The target was a bacterial HTH-type transcriptional regulator: MDSLHPAKREMIEAGGRTAQSFGLSRLLGQIYTLLYLNKGALSLDAIAESLGVSKASVSIACRQLESWGAVKRSWVKGDRRDYYVAETDFRRILGNGLLGSVLKKLDSAKVQIERSLGLLESRAGDSEDAEFLRDRLKEAEEFRNKISRLLDNPIVRTLL

The starting design was a 63-residue minibinder: MERIKALYIRILTLEATPEDSDEFYDIYDALSPEEVEEMKEIAVILTIMALMEYKKNFLPFFN

Backbone model:
Amino acid sequence: MDSLHPAKREMIEAGGRTAQSFGLSRLLGQIYTLLYLNKGALSLDAIAESLGVSKASVSIACRQLESWGAVKRSWVKGDRRDYYVAETDFRRILGNGLLGSVLKKLDSAKVQIERSLGLLESRAGDSEDAEFLRDRLKEAEEFRNKISRLLDNPIVRTLL
Amino acid sequence: MERIKALYIRILTLEATPEDSDEFYDIYDALSPEEVEEMKEIAVILTIMALMEYKKNFLPFFN
Repeated sequence: MDSLHPAKREMIEAGGRTAQSFGLSRLLGQIYTLLYLNKGALSLDAIAESLGVSKASVSIACRQLESWGAVKRSWVKGDRRDYYVAETDFRRILGNGLLGSVLKKLDSAKVQIERSLGLLESRAGDSEDAEFLRDRLKEAEEFRNKISRLLDNPIVRTLL
Repeated sequence: MERIKALYIRILTLEATPEDSDEFYDIYDALSPEEVEEMKEIAVILTIMALMEYKKNFLPFFN
């Protein structure tokens, strides 16, 4: 089955490379772009066939994209299969849960890191292992804080 | 338009210097209203991608 116009295939490959440039899997970018360019929803089987990948891989990727609000589950009357469609309003993707989900994880990370550092400070004696763990927790704390401040960056707030 | 997008990506990836921010503002202030609107639309897409990356690669360990 030749299901893909050459221009569509080129865009799907570009979507994959773009996702990779941000540290995401290539497959996530390819699935989103395929769905974005498709009229209507696609089943997991149709997505897997179009991209030449396993249905299991597509299922995992679609659930991840759904958790970000990038795709939505759809259903077809009389068909029990899961169908997916891209959310095409990018501001809705950002607002429907992604930003809130990131903020919640940043808060959780802060609490967990502070608790772990507190436990290390309360132990008698310092070992090489305790020193290593403390240094890694401090690095994680610094990175978490950088992401948190990114969301308050004046340039970011001006554009969003 | 390509340069300002590159500068925004550097901001999102935590690689921007104060000089990058200054250059961003210089270019931004010279944009036409149409270019400003285009840049804001691009910024939403780029910000989404950055947040998805941070959620997937760093934050999964903090539920």

The site was largely helical and hydrophobic. The binder's third helix ran past target Phe90, Phe22, Trp68, Leu98, Lys105 and Phe143, while its first two helices met target Ile155 and Leu159. Every structure and every effect on binding described here was predicted by computation, not measured. Each round made two swaps in the template, the best binder found up to that point.

## Round 1: Ile48Ser and Phe61Arg

Binder Ile48 nestled among target Phe90, Ile93, Leu94 and Leu98, whereas Phe61 only grazed target Gln112. Swapping them for serine and arginine was predicted to diminish binding. No reliable pose emerged, though serine may have been too small and polar for that hydrophobic cluster.

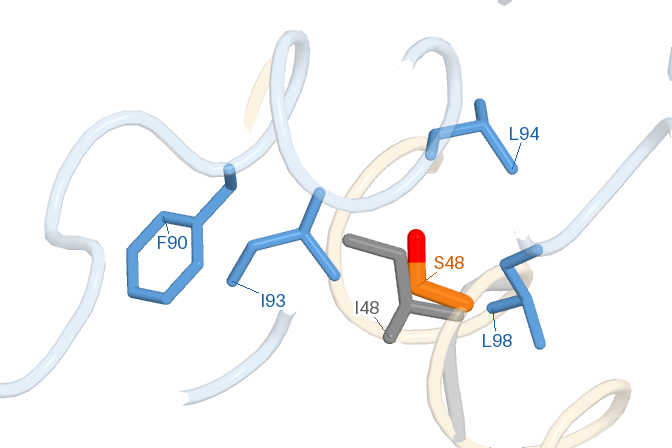
Ile48Ser overlaid on the template's pose, with the old side chain gray, the new one orange, and target Phe90, Ile93, Leu94 and Leu98 blue. These views use one predicted model apiece and draw its polar contacts as dashes; the description keeps to bonds found in a majority of the models.

## Round 2: Lys40Leu and Phe62Glu

Binder Lys40 leaned on target Leu159, and Phe62, in the binder's tail, covered target Ala109, Gln112 and Ile113. With leucine and glutamate in their places, predicted binding was far weaker. The variant could not be placed with confidence. Trading a ring for a charge on a partly nonpolar patch was a plausible cost.

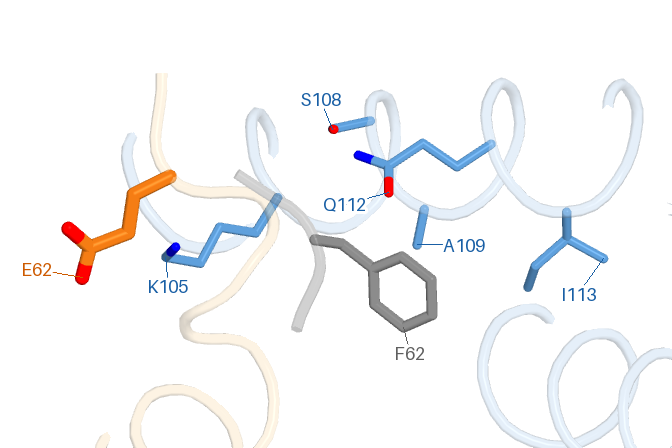
Phe62Glu overlaid on the template's pose, near target Ala109, Gln112 and Ile113.

## Round 3: Phe24Tyr and Lys55Trp

Binder Phe24 touched target Ile155 and Leu159. Binder Lys55 lay against target Trp68 and Lys105 and hydrogen-bonded to target Ser101. The variant was predicted to bind much more weakly. Its pose was uncertain, so crowding by the tryptophan or burial of the tyrosine hydroxyl remained conjectures.

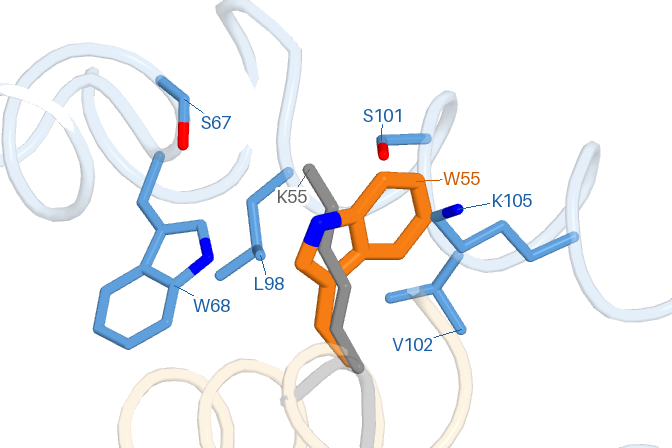
Lys55Trp overlaid on the template's pose, near target Trp68, Ser101 and Lys105.

## Round 4: Tyr28Ala and Glu53Trp

Tyr28, in the binder's second helix, met target Thr158 and Leu159, while Glu53 bordered target Phe22, Gly23 and Leu24. Predicted binding was essentially unchanged, and the template stayed. Ala28 made no lasting contact, but Trp53 touched target Gly23 and hydrogen-bonded to the backbone of target Phe22. Either both swaps mattered little, or a gain offset a loss.

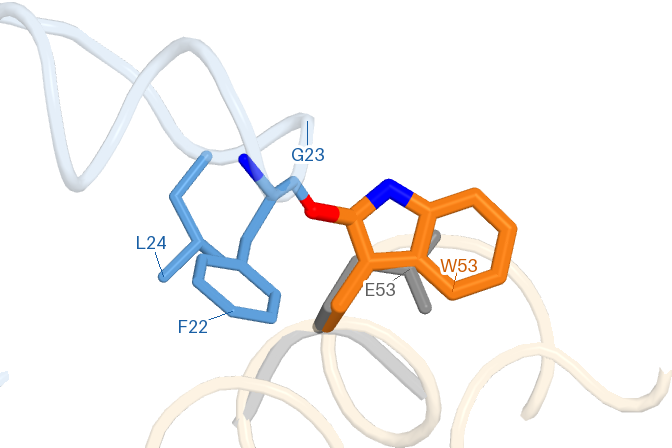
Glu53Trp beside target Phe22, Gly23 and Leu24.

## Round 5: Met39Lys and Glu53Tyr

Binder Met39 rested on target Leu159, and Glu53 on target Phe22, Gly23 and Leu24. These swaps were predicted to diminish binding sharply, and they left no dependable pose. Since position 53 had accepted tryptophan, suspicion fell more on the new charge beside target Leu159, although that swap was never tested alone.

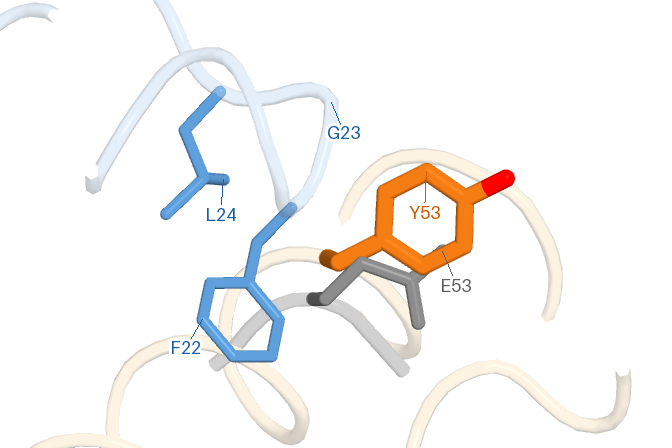
Glu53Tyr beside target Phe22, Gly23 and Leu24.

## Round 6: Tyr8Gly and Tyr54Leu

Binder Tyr8 contacted target Ile155, Val156 and Leu159, and Tyr54 contacted target Phe143 and Ile147. Without the two rings, predicted binding was much weaker. No trustworthy pose was found. Both swaps probably gave up packing, and glycine may also have loosened the first helix.

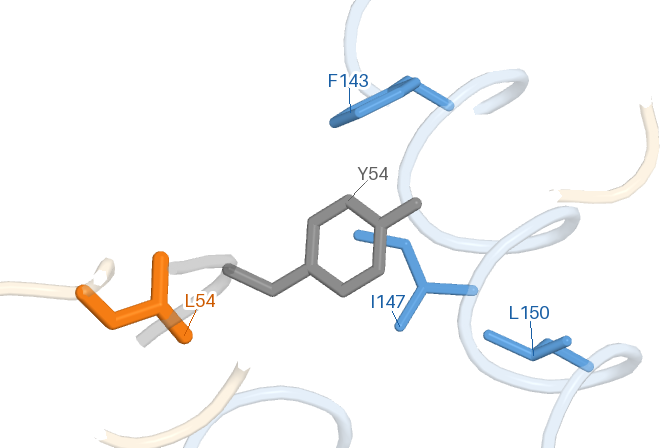
Tyr54Leu overlaid on the template's pose, near target Phe143, Ile147 and Leu150.

## Round 7: Leu51Ile and Leu59Gln

On the binder's third helix, Leu51 pressed against target Leu98 and Val102, and Leu59 against target Val102, Lys105 and Leu106. The resulting design was predicted to bind far more weakly. Its placement was unresolved, but isoleucine's different branching or glutamine's polarity could have spoiled this mostly hydrophobic seam.

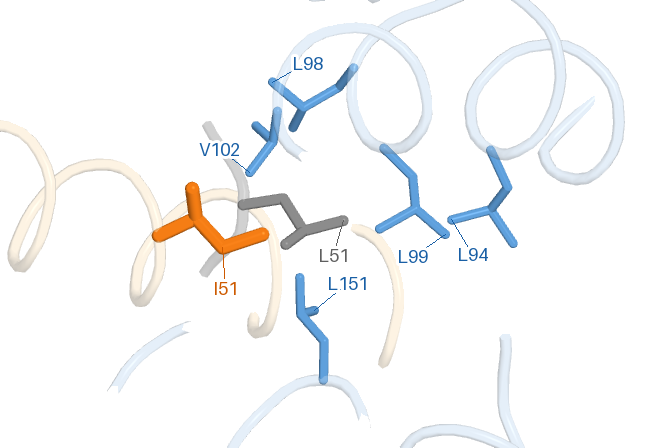
Leu51Ile among target Leu94, Leu98, Val102 and Leu151.

## Round 8: Met49Phe and Lys56Leu

Binder Met49 touched target Thr18 and Phe22, and Lys56 touched target Leu24 and Trp68. The pair left predicted binding about level and was not kept. Phe49 additionally reached target Ala19 and Leu24, while Leu56 retained the lysine's partners. Binder Glu53 lost target Leu24, so packing may have been mostly redistributed.

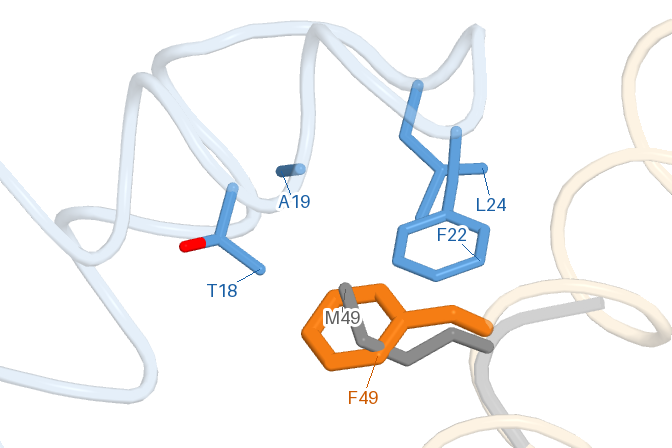
Met49Phe against target Thr18, Ala19, Phe22 and Leu24.

## Round 9: Lys55Glu and Lys56Glu

Binder Lys55 sat by target Trp68, Ser101 and Lys105, with its neighbor Lys56 on target Leu24 and Trp68. Reversing both charges was predicted to boost binding greatly, and the variant became the template.

Glu55 formed a salt bridge with target Lys105, hydrogen-bonded to target Trp68 and Ser101, and touched target Val102. Glu56 simply kept the old contacts. Turning repulsion between two lysines into attraction was the likeliest explanation, though the two swaps were not separated.

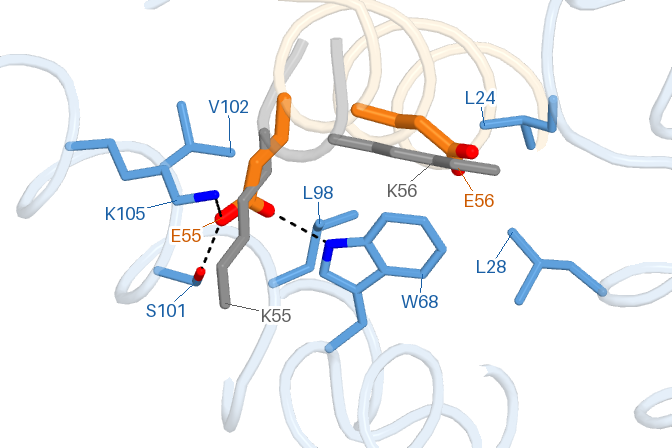
Lys55Glu and Lys56Glu with target Leu24, Trp68, Ser101 and Lys105.

## Round 10: Glu53Arg and Tyr54Trp

In the new template, Glu53 met target Phe22 and Gly23, and Tyr54 met target Phe143 and Ile147. After the swaps, predicted binding was weaker. Arg53 held only target Phe22, Trp54 found no new partners, and binder Leu51 lost a contact with target Leu151. The bulkier residues may have nudged the helix out of position.

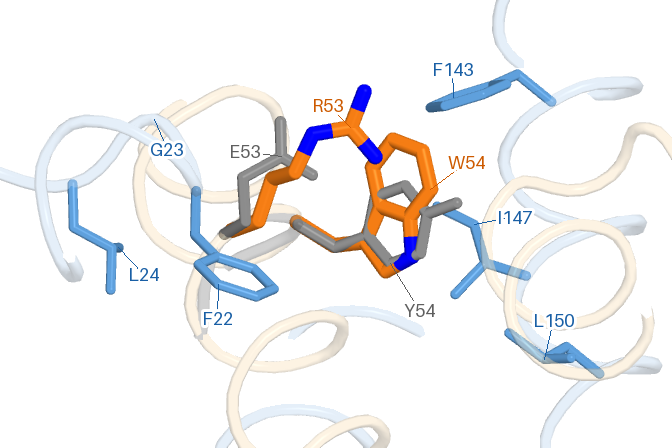
Tyr54Trp and Glu53Arg with target Phe22, Gly23, Phe143 and Ile147.

## Round 11: Ile48Thr and Pro60Ser

Binder Ile48 still occupied the cluster of target Phe90, Ile93, Leu94 and Leu98. Pro60, late in the same binder helix, had no consistent partner. This variant was predicted to bind more tightly, and both swaps were carried forward.

Thr48 kept only target Phe90 and Ile93, Ser60 brushed target Lys105, and Glu55 now reached target Leu98. These contacts did not clearly explain the gain. Threonine, unlike the serine tried earlier, may have preserved enough of isoleucine's branched shape, while removing proline may have relaxed the helix.

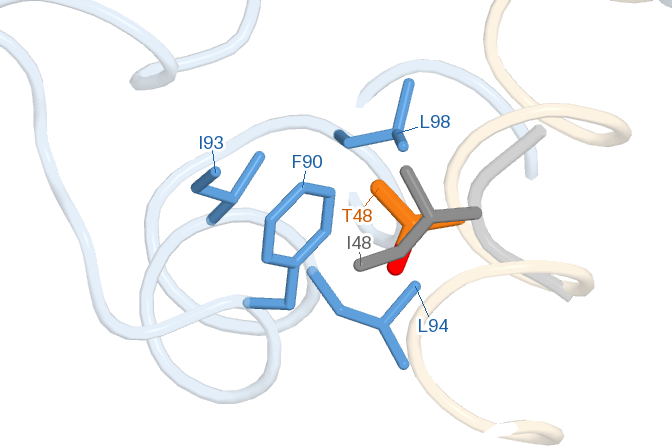
Ile48Thr with target Phe90, Ile93, Leu94 and Leu98.

## Round 12: Phe24Met and Phe62Glu

Binder Phe24 spanned target Ile155 and Leu159. Binder Phe62 lay across target Ser108, Ala109, Gln112 and Ile113, its backbone hydrogen-bonded to the serine. The swaps were predicted to diminish binding. Met24 retained only target Ile155, and Glu62 made no stable contact. Together with round 2, this suggested that the ring at position 62 anchored the tail.

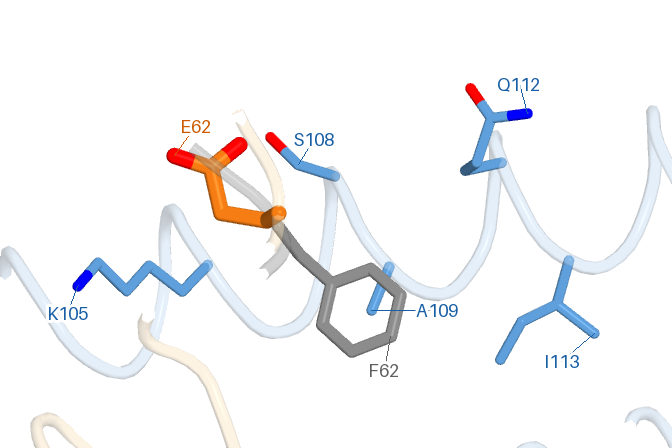
Phe62Glu near target Ser108, Ala109, Gln112 and Ile113.

## Round 13: Leu12Phe and Met49Tyr

Binder Leu12 abutted target Leu150, and Met49 abutted target Thr18 and Phe22. Predicted binding was far weaker with the two aromatics. Phe12 kept its partner, but Tyr49 exchanged target Thr18 for Phe90, and binder Glu55 and Glu56 both lost packing. Phenylalanine had been tolerated at 49 in an earlier template, so the added hydroxyl or the bulk at 12 may have shifted the binder.

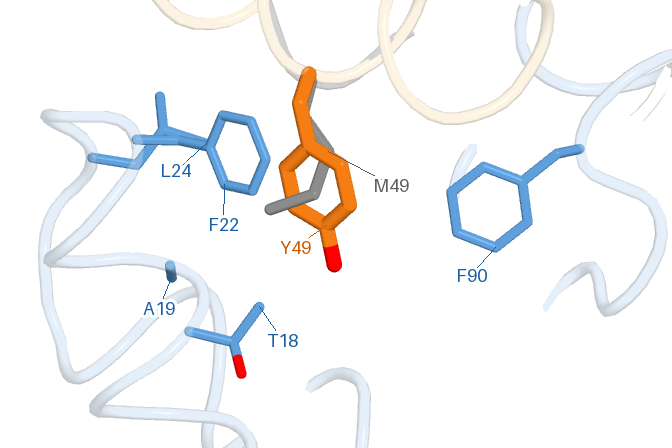
Met49Tyr with target Thr18, Phe22 and Phe90.

## Round 14: Phe24Leu and Ala43Thr

Binder Phe24 and Ala43 shared target Leu159, and the ring also touched target Ile155. This design was predicted to bind much more weakly. Thr43 gained a hydrogen bond to the backbone of target Leu159, but Leu24 no longer reached that residue, and binder Tyr8, Val44 and Tyr54 each lost contact with a neighbor on the target. The new bond apparently could not repay the disturbed packing.

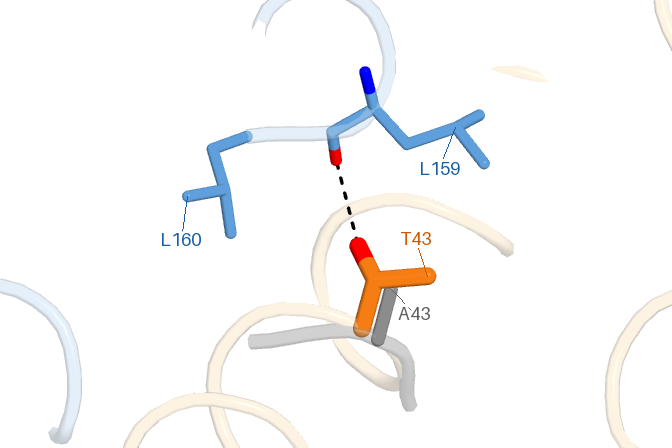
Ala43Thr beside target Leu159 and Leu160.

## Round 15: Ile11Trp and Met49Arg

Binder Ile11 lay on target Ile155, and Met49 on target Thr18 and Phe22. Introducing tryptophan and arginine was predicted to diminish binding severely. Without a credible pose, excess bulk at 11 and a poorly solvated charge at 49 were only possible causes.

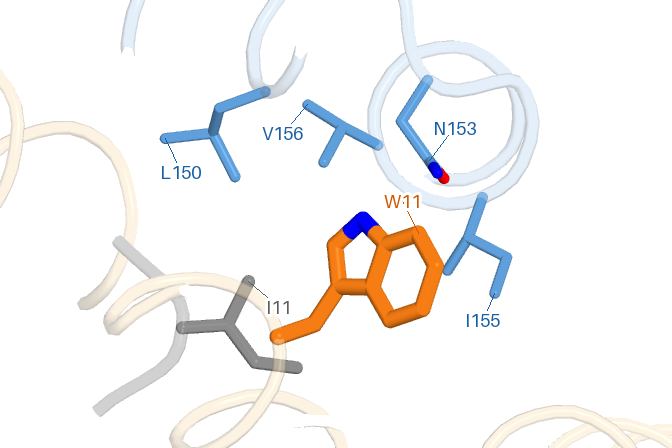
Ile11Trp near target Leu150, Asn153, Ile155 and Val156.

## Round 16: Ile45Trp and Met49Ser

Binder Ile45 touched target Phe90, and Met49, a helical turn away, touched target Thr18 and Phe22. Predicted binding proved far weaker. Trp45 kept target Phe90 and took over target Thr18, Ser49 held only target Phe22, and Glu55 lost target Leu98. The large ring probably could not replace the methionine's nonpolar packing.

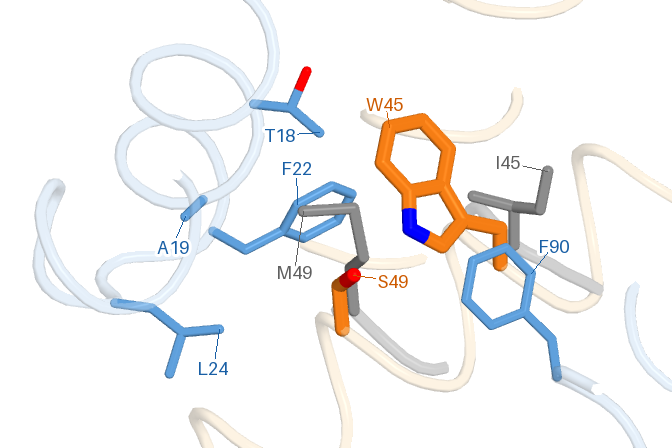
Met49Ser and Ile45Trp with target Thr18, Phe22 and Phe90.

## The final design and the target's preferences

The best design came from round 11 and carried Ile48Thr, Lys55Glu, Lys56Glu and Pro60Ser: MERIKALYIRILTLEATPEDSDEFYDIYDALSPEEVEEMKEIAVILTTMALMEYEENFLSFFN

It was predicted to bind far more tightly than the starting design, and its interface was modelled with confidence.

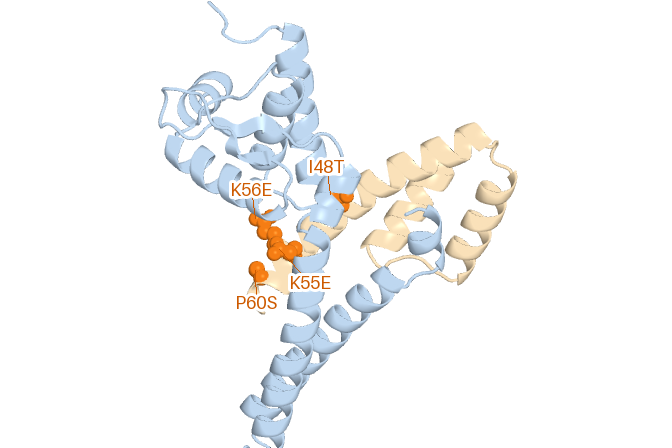
The final complex, with the target pale blue, the binder pale orange and the swapped side chains as orange spheres.

The predictions favored a closely fitted hydrophobic interface with a well-placed negative charge. Glutamate at binder position 55, introduced together with Glu56, complemented target Lys105, Ser101 and Trp68. Around it, the favored third helix kept leucines at 51 and 59 against the target's Leu98 to Leu106 stretch, and aromatics at 54 and 58 against target Phe143 and Ile147. Position 49 suited methionine or, in the starting template, phenylalanine, and threonine at 48 was favored alongside serine at 60.

At the flanks, the predictions favored binder Phe62 on target Ala109 and Ile113, and binder Tyr8, Phe24, Met39 and a small Ala43 around target Leu159. Because swaps came in pairs, the warnings for single positions remained inferences. Predicted binding was weaker in designs that replaced the rings at 8, 24, 54 or 62, added bulk at 11 or 12, put tryptophan at 55, or brought polar or charged groups to 39, 43, 49 or 59.